Shaping a nanobody against a DUF4864 domain-containing protein

A phenylalanine, set in a helix between a methionine and an arginine, is the landmark of the site examined here. The target is a DUF4864 domain-containing protein from Alphaproteobacteria, possibly a single domain of it, and the binder is a 118-residue nanobody. All structures and outcomes are computed, with each mutation judged by how a structure prediction rates the interface, and nothing is measured.

Target sequence: MKISLRPIALALALALAQPAAAGDAEDIQAVIGAQIRAFQADDWAQAFTFASPMIQNMFRTPDGFGRMVRGGYPMVWRPARVEAGALEEGPAGPVQIMYFETADGARYVAAYEMLMVDGAWRINGVHIRKAPDATV

Starting nanobody: EVQLQASGGGLVQPGGSLRLSCAASGIPVDELFMSWYRQAPGKQREVVATIYGDGSTDYQDSVEGRFTISRDMAKNTVYLQMNSLKPEDTAVYFCNAIRLDGGRDQYWGQGTQVTVSS

Structure prediction before any mutation:
Amino acid sequence: MKISLRPIALALALALAQPAAAGDAEDIQAVIGAQIRAFQADDWAQAFTFASPMIQNMFRTPDGFGRMVRGGYPMVWRPARVEAGALEEGPAGPVQIMYFETADGARYVAAYEMLMVDGAWRINGVHIRKAPDATV
Amino acid sequence: EVQLQASGGGLVQPGGSLRLSCAASGIPVDELFMSWYRQAPGKQREVVATIYGDGSTDYQDSVEGRFTISRDMAKNTVYLQMNSLKPEDTAVYFCNAIRLDGGRDQYWGQGTQVTVSS
């Protein structure tokens, strides 16, 4: 007749907010680095695995994702230099700043929005802007 | 700002044809990742066709060979030519665009009804 609910003591669970823990920056940078290496190898199947479910649904296939990257983000597809910056807290989770330089010397700042999905970091958005050129 | 206007739906018999149009304003269509979606009553939207910035295309298996996505740069418009229509193609059709240079910015047109019925 009635489901017997076991009495559960109301635990004051401090919800573990997801501040960047020690080592999160290293793990996040490893994911971003692995995707960039997949881009350089034109391995769109591998590169797609690092995208969040929302990004995967937007672009639907590794091939579609790859066409977006090549057409919209050549600085992450074929960078001359890549450097990690600060790991910041954003409104939807950690944001890893990344710096890119293209072979012609143009420089870019990218904000990588990160999402934890089933124990793995996934890339949930990338916002890129051109940085000012260095002057002599 | 980007705006999309979809049109061209209607009632057609099985085996018939329709051409949907999605006129874009605010950005050239070759700077967009553009798709047609459809949604039957009570079902989730599903992608049926995509055209990429470089002009290459992709199709859902159920429409490949019957539907053709294309674009007209002078009119800044994407088309979906739908041939050999079947009752299961009945749905509201939506055009969708994602900016190639803007991360996750996504735009939707108004739906246009396609009904395939004898």

Residues are numbered sequentially along each chain, without an antibody numbering scheme. Mutations are always in the nanobody, and each round is compared with the parent sequence, the best design up to that point. The starting design has no reliably modelled position on the target.

Round 1. Tyr52Phe + Asp58Ser + Leu100Ile reduces predicted binding. The mutations remove a hydroxyl and a negative charge from CDR2 and shift a side-chain branch in CDR3. Neither parent nor variant docks convincingly, so contacts cannot explain the loss.

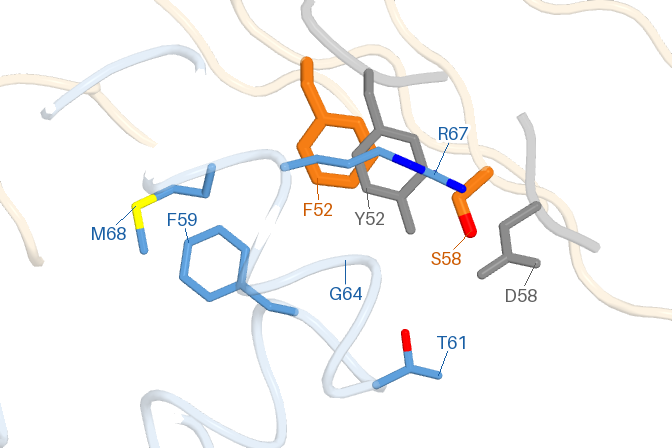
Tyr52Phe and Asp58Ser near target Phe59, Thr61, Gly64, Arg67 and Met68, with old side chains in gray, new ones in orange and target residues in blue. These views use one predicted model apiece and draw its polar contacts as dashes; the text counts only contacts that most of the models share.

Round 2. With Thr50Ser + Arg104His + Gln106Asn, predicted binding is essentially unchanged. Three polar side chains, one in CDR2 and two in CDR3, become shorter but stay polar, and the binder's placement remains uncertain.

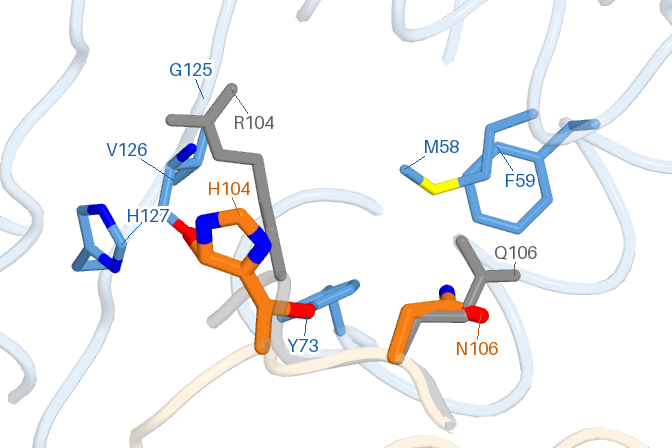
Arg104His and Gln106Asn near target Met58, Phe59, Tyr73 and His127, with the old binder laid onto the new pose.

Round 3. Ile98Leu has a negative predicted effect. This CDR3 exchange keeps size and hydrophobicity while altering shape, but no dependable complex shows why that matters.

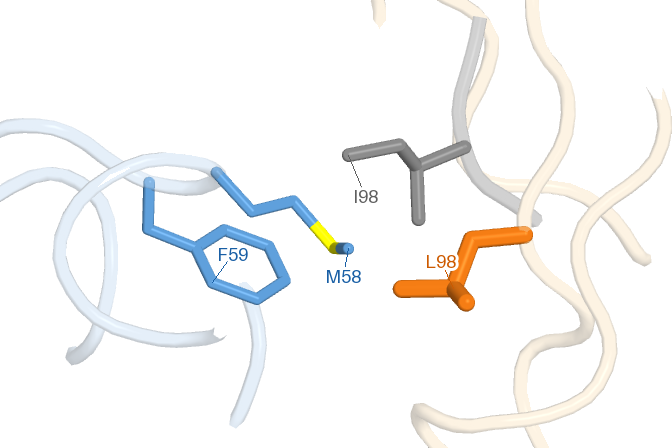
Ile98Leu beside target Met58 and Phe59.

Round 4. Phe33Gly + Asp58Gln + Gly103Leu weakens the modelled interaction. CDR1 loses a ring, CDR2 loses a charge and CDR3 gains bulk. The pose is still unresolved, and the cost cannot be assigned to any one change.

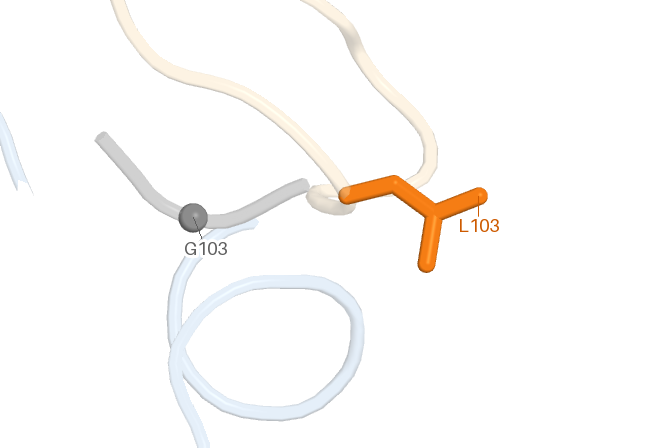
Gly103Leu, with the old binder laid onto the new pose and no target residue close enough to be drawn.

Round 5. Predicted affinity falls with Thr50His, which replaces a small CDR2 side chain with an imidazole ring. There are no trustworthy contacts to interpret, and the starting design remains the parent sequence.

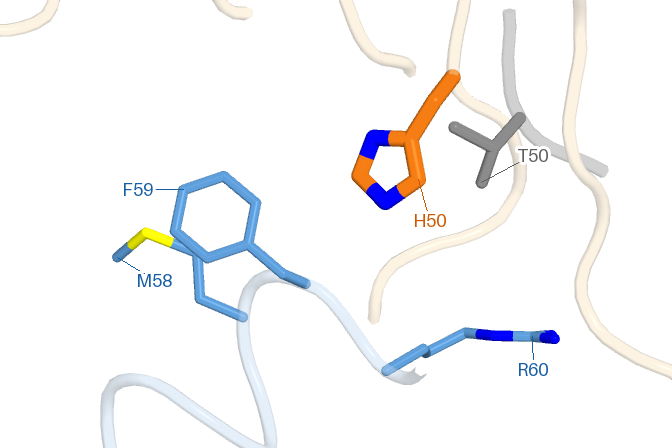
Thr50His near target Met58, Phe59 and Arg60.

Round 6. Tyr52Phe + Ser56Gly + Arg104Ile improves predicted binding, and a credible pose appears. In CDR2, Phe52 rests against the target's helical Gly64 and Arg67, while Gly56 grazes Arg67. In CDR3, Ile104 lies against target Met58. Lacking a side chain, Gly64 plausibly leaves room for a ring, and isoleucine should suit a methionine surface better than charged arginine does. No single mutation can take the credit, especially as Tyr52Phe also features in the loss of round 1. All three are carried forward.

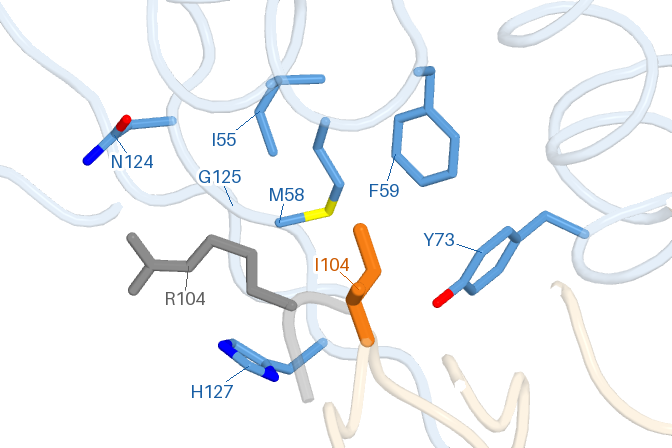
Arg104Ile among target Ile55, Met58, Phe59, Tyr73 and His127.

Round 7. Asp101Asn makes no appreciable difference to predicted affinity. Neither residue holds a lasting contact with the target, which may be why the charge is dispensable at this CDR3 position. Binder Gln106 leaves target Met58 at no evident cost, and the parent sequence is retained.

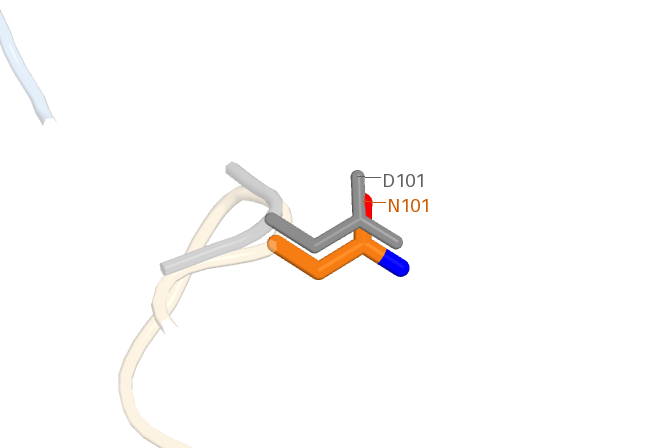
Asp101Asn, with no target residue near enough to be shown.

Round 8. Gly53Thr + Ile98Leu + Leu100Val gives a predicted gain. Leu100 meets only target Gly72, whereas the shorter Val100 nestles against Met68, Gly72 and Tyr73. Binder Gly102 also gains a backbone-to-backbone hydrogen bond with Gly72, suggesting that CDR3 seats more closely, although Gln106 leaves Met58. Leu98 covers target Met58 and Phe59 just as isoleucine does, and CDR2 position 53 stays off the target. The contacts point toward valine, but it is not tested alone, and Ile98Leu by itself is unfavorable in round 3. The whole set joins the parent sequence.

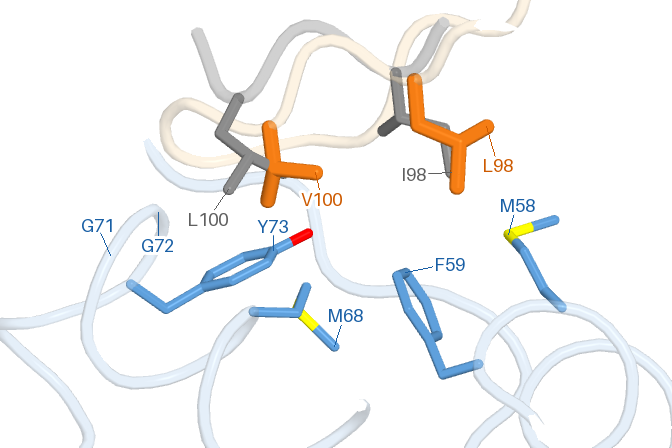
Leu100Val and Ile98Leu with target Met58, Phe59, Met68, Gly72 and Tyr73.

Round 9. The modelled interaction gets weaker with Asp58Glu. Binder Asp58 forms a salt bridge with Arg60 in a target loop. Glutamate, one methylene longer, instead hydrogen-bonds to target Thr61 and brings its charge close to the like charge of Asp63. It apparently overreaches, trading an attraction for a repulsion, so aspartate stays.

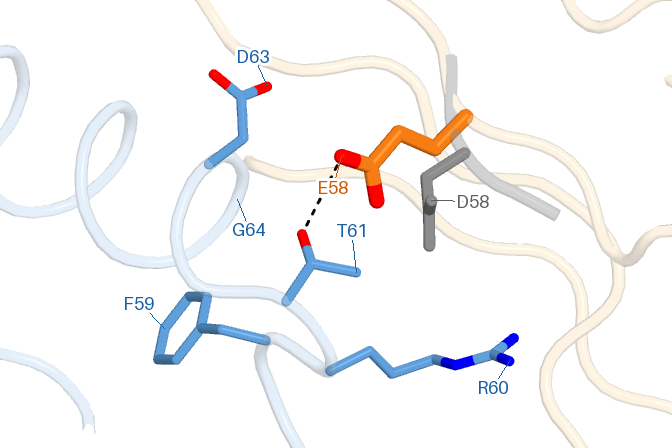
Asp58Glu near target Arg60, Thr61 and Asp63.

Round 10. Gly56Phe + Tyr59Leu + Ile104Tyr causes a large predicted loss. In the parent sequence, Gly56 brushes target Arg67, the backbone of CDR2 residue Tyr59 hydrogen-bonds to Arg60, and Ile104 leans on target Phe59. The variant no longer docks reliably and is discarded. The two new rings may crowd the interface, though the cause is not isolated.

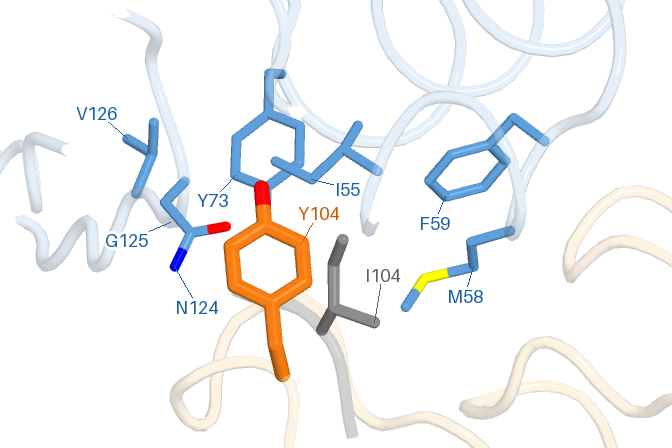
Ile104Tyr among target Ile55, Met58, Phe59 and Tyr73.

Round 11. Predicted affinity rises with Phe33Ile. The CDR1 ring touches target Phe59 and Met68, while isoleucine keeps only Met68, and binder Gly102 loses its hydrogen bond to Gly72. These lost contacts do not explain the gain, although a compact hydrophobic side chain may fit more comfortably against the helix. Ile33 is kept.

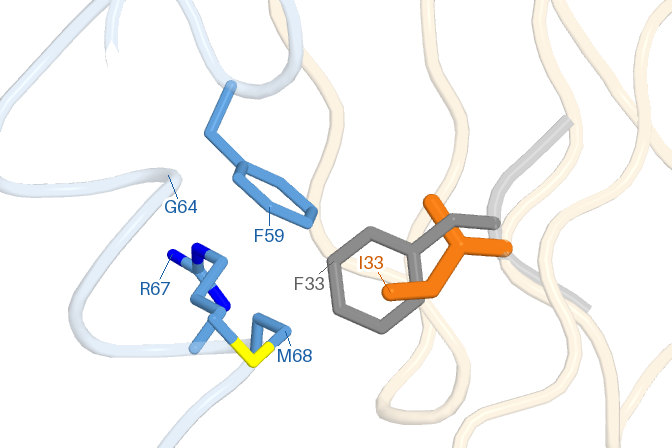
Phe33Ile facing target Phe59, Gly64, Arg67 and Met68.

Round 12. Arg99Tyr strengthens the modelled interaction. Neither side chain engages the target steadily, so the effect is probably indirect, through the shape of CDR3. Binder Gly102 recovers its backbone bond with target Gly72 and the backbone of Gly103 gains one to Tyr73, while Ile104 gives up Met58. Tyr99 enters the parent sequence.

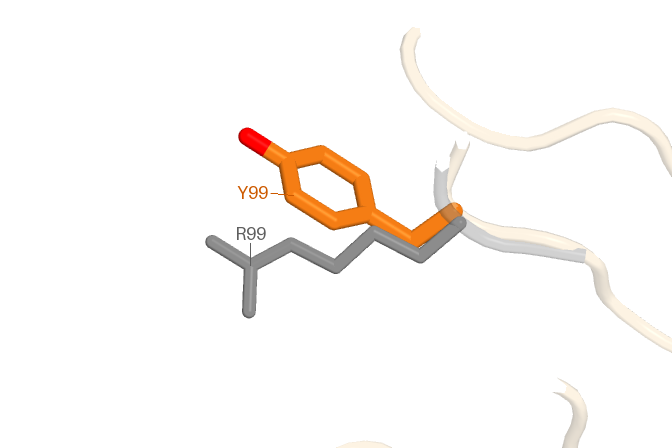
Arg99Tyr, with no target residue within drawing range.

Round 13. For Tyr59Pro + Asp101Gly + Gly102Val, the predicted effect is negative. Proline, which has no amide hydrogen, loses the backbone bond to target Arg60 and only skims that residue. Position 101 shifts its faint contact from target Gly72 to Tyr73 and Ile128. Gly102 bonds to the backbones of both Gly72 and Ile128, whereas Val102 keeps only the Ile128 bond and lies against target His127 and Arg129. Binder Gly103 also loses its bond to Tyr73. The added packing seems not to repay the lost hydrogen bonds, and the variant is dropped.

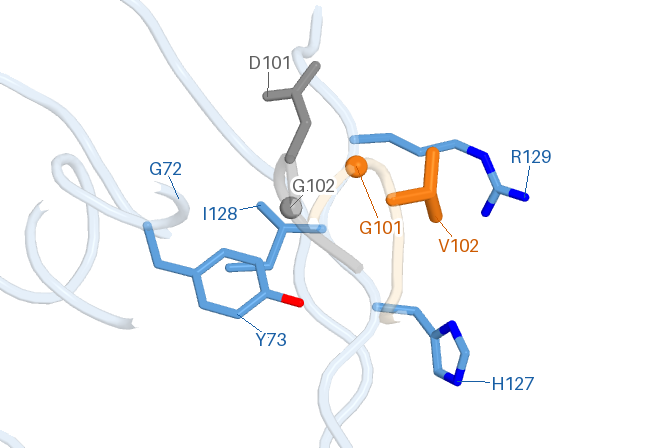
Gly102Val and Asp101Gly near target Gly72, Tyr73, His127, Ile128 and Arg129.

Round 14. Phe52Trp + Tyr59Trp + Gly102Leu sharply reduces predicted binding, and the pose shifts. Trp52 adds target Phe59 to its Gly64 and Arg67 contacts, but Trp59 loses hold of Arg60. Leu102 packs against target Ile128 and keeps that backbone bond, while the bonds to Gly72 and Tyr73 vanish. New contacts from binder Thr50 to Arg60 and Ile104 to Met58 do not compensate. The combined bulk may displace the loops, and the parent sequence stands.

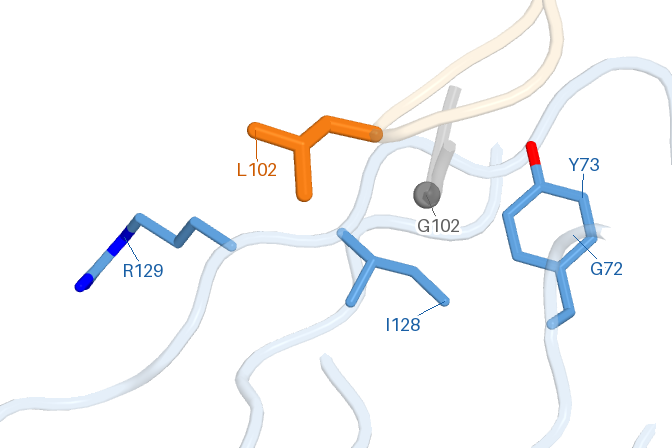
Gly102Leu beside target Gly72, Tyr73, Ile128 and Arg129.

Round 15. Tyr59Met + Leu98Ala + Asp101Glu leaves predicted binding about level. Met59 preserves the backbone bond to target Arg60, and Glu101 grazes Gly72 as aspartate does. Ala98 loses target Met58 and Phe59, but binder Ile104 and Gln106 now meet Met58, perhaps offsetting the loss. The mutations are not adopted.

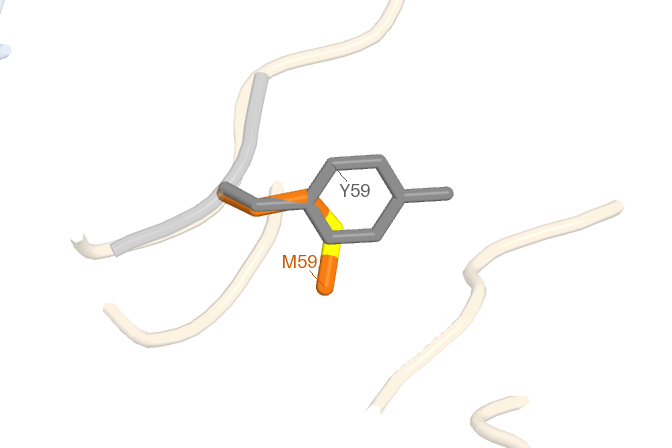
Tyr59Met, with no target residue close enough to appear.

Round 16. Predicted affinity falls steeply with Gly56Ala + Leu98His + Gly102Pro, and no credible pose remains. Alanine adds a side chain where Gly56 skims target Arg67, and histidine puts a polar ring where Leu98 covers Met58 and Phe59. Proline removes the amide hydrogen at a position whose backbone bonds to target Gly72 and Ile128. Any of these could contribute.

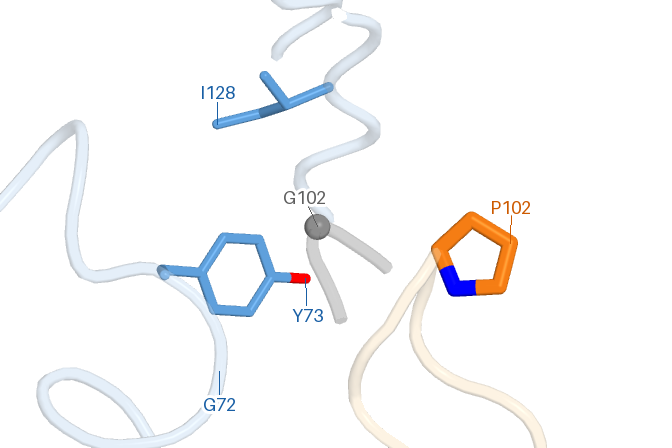
Gly102Pro near target Gly72, Tyr73 and Ile128, with the variant laid onto the earlier design's pose.

The best design overall is that of round 12, carrying Phe33Ile + Tyr52Phe + Gly53Thr + Ser56Gly + Ile98Leu + Arg99Tyr + Leu100Val + Arg104Ile. Its predicted binding is far stronger than that of the starting design, and its interface is confidently modelled.

Final nanobody: EVQLQASGGGLVQPGGSLRLSCAASGIPVDELIMSWYRQAPGKQREVVATIFTDGGTDYQDSVEGRFTISRDMAKNTVYLQMNSLKPEDTAVYFCNALYVDGGIDQYWGQGTQVTVSS

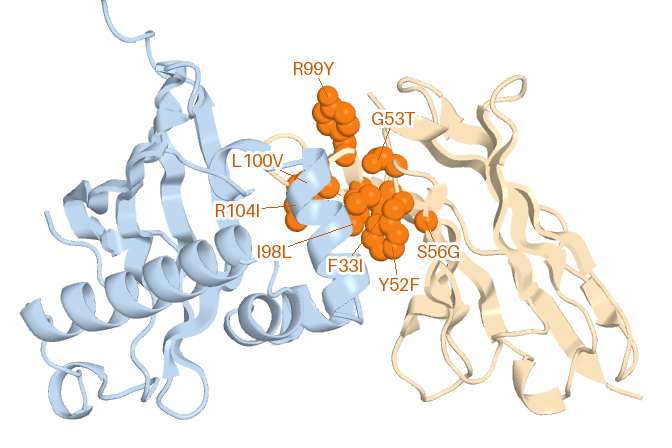
The whole final complex, with the target in pale blue, the binder in pale orange and side chains that differ from the start as orange spheres.

On this target, the predictions favor moderately sized hydrophobic side chains over Met58, Phe59, Met68 and Tyr73, supplied by binder Ile33, Leu98, Val100 and Ile104, with Phe52 lying over target Gly64 and Arg67. Isoleucine outperforms phenylalanine at position 33, whereas position 98 can be alanine in at least one combination. The target's arginines suit aspartates: binder Asp54 pairs with Arg67 and Asp58 with Arg60, which also contacts framework Val47 and the backbone of binder Tyr59. Glycines at binder positions 102 and 103 provide backbone bonds to target Gly72, Tyr73 and Ile128, apparently helped by Tyr99, while position 101 tolerates other polar residues.

The predictions disfavor lengthening binder Asp58 toward target Asp63 and changes that disrupt those backbone bonds. Once the pose is established, every variant that replaces binder Gly56 or Gly102 also fares worse, though always alongside other mutations, so both are best left as glycine.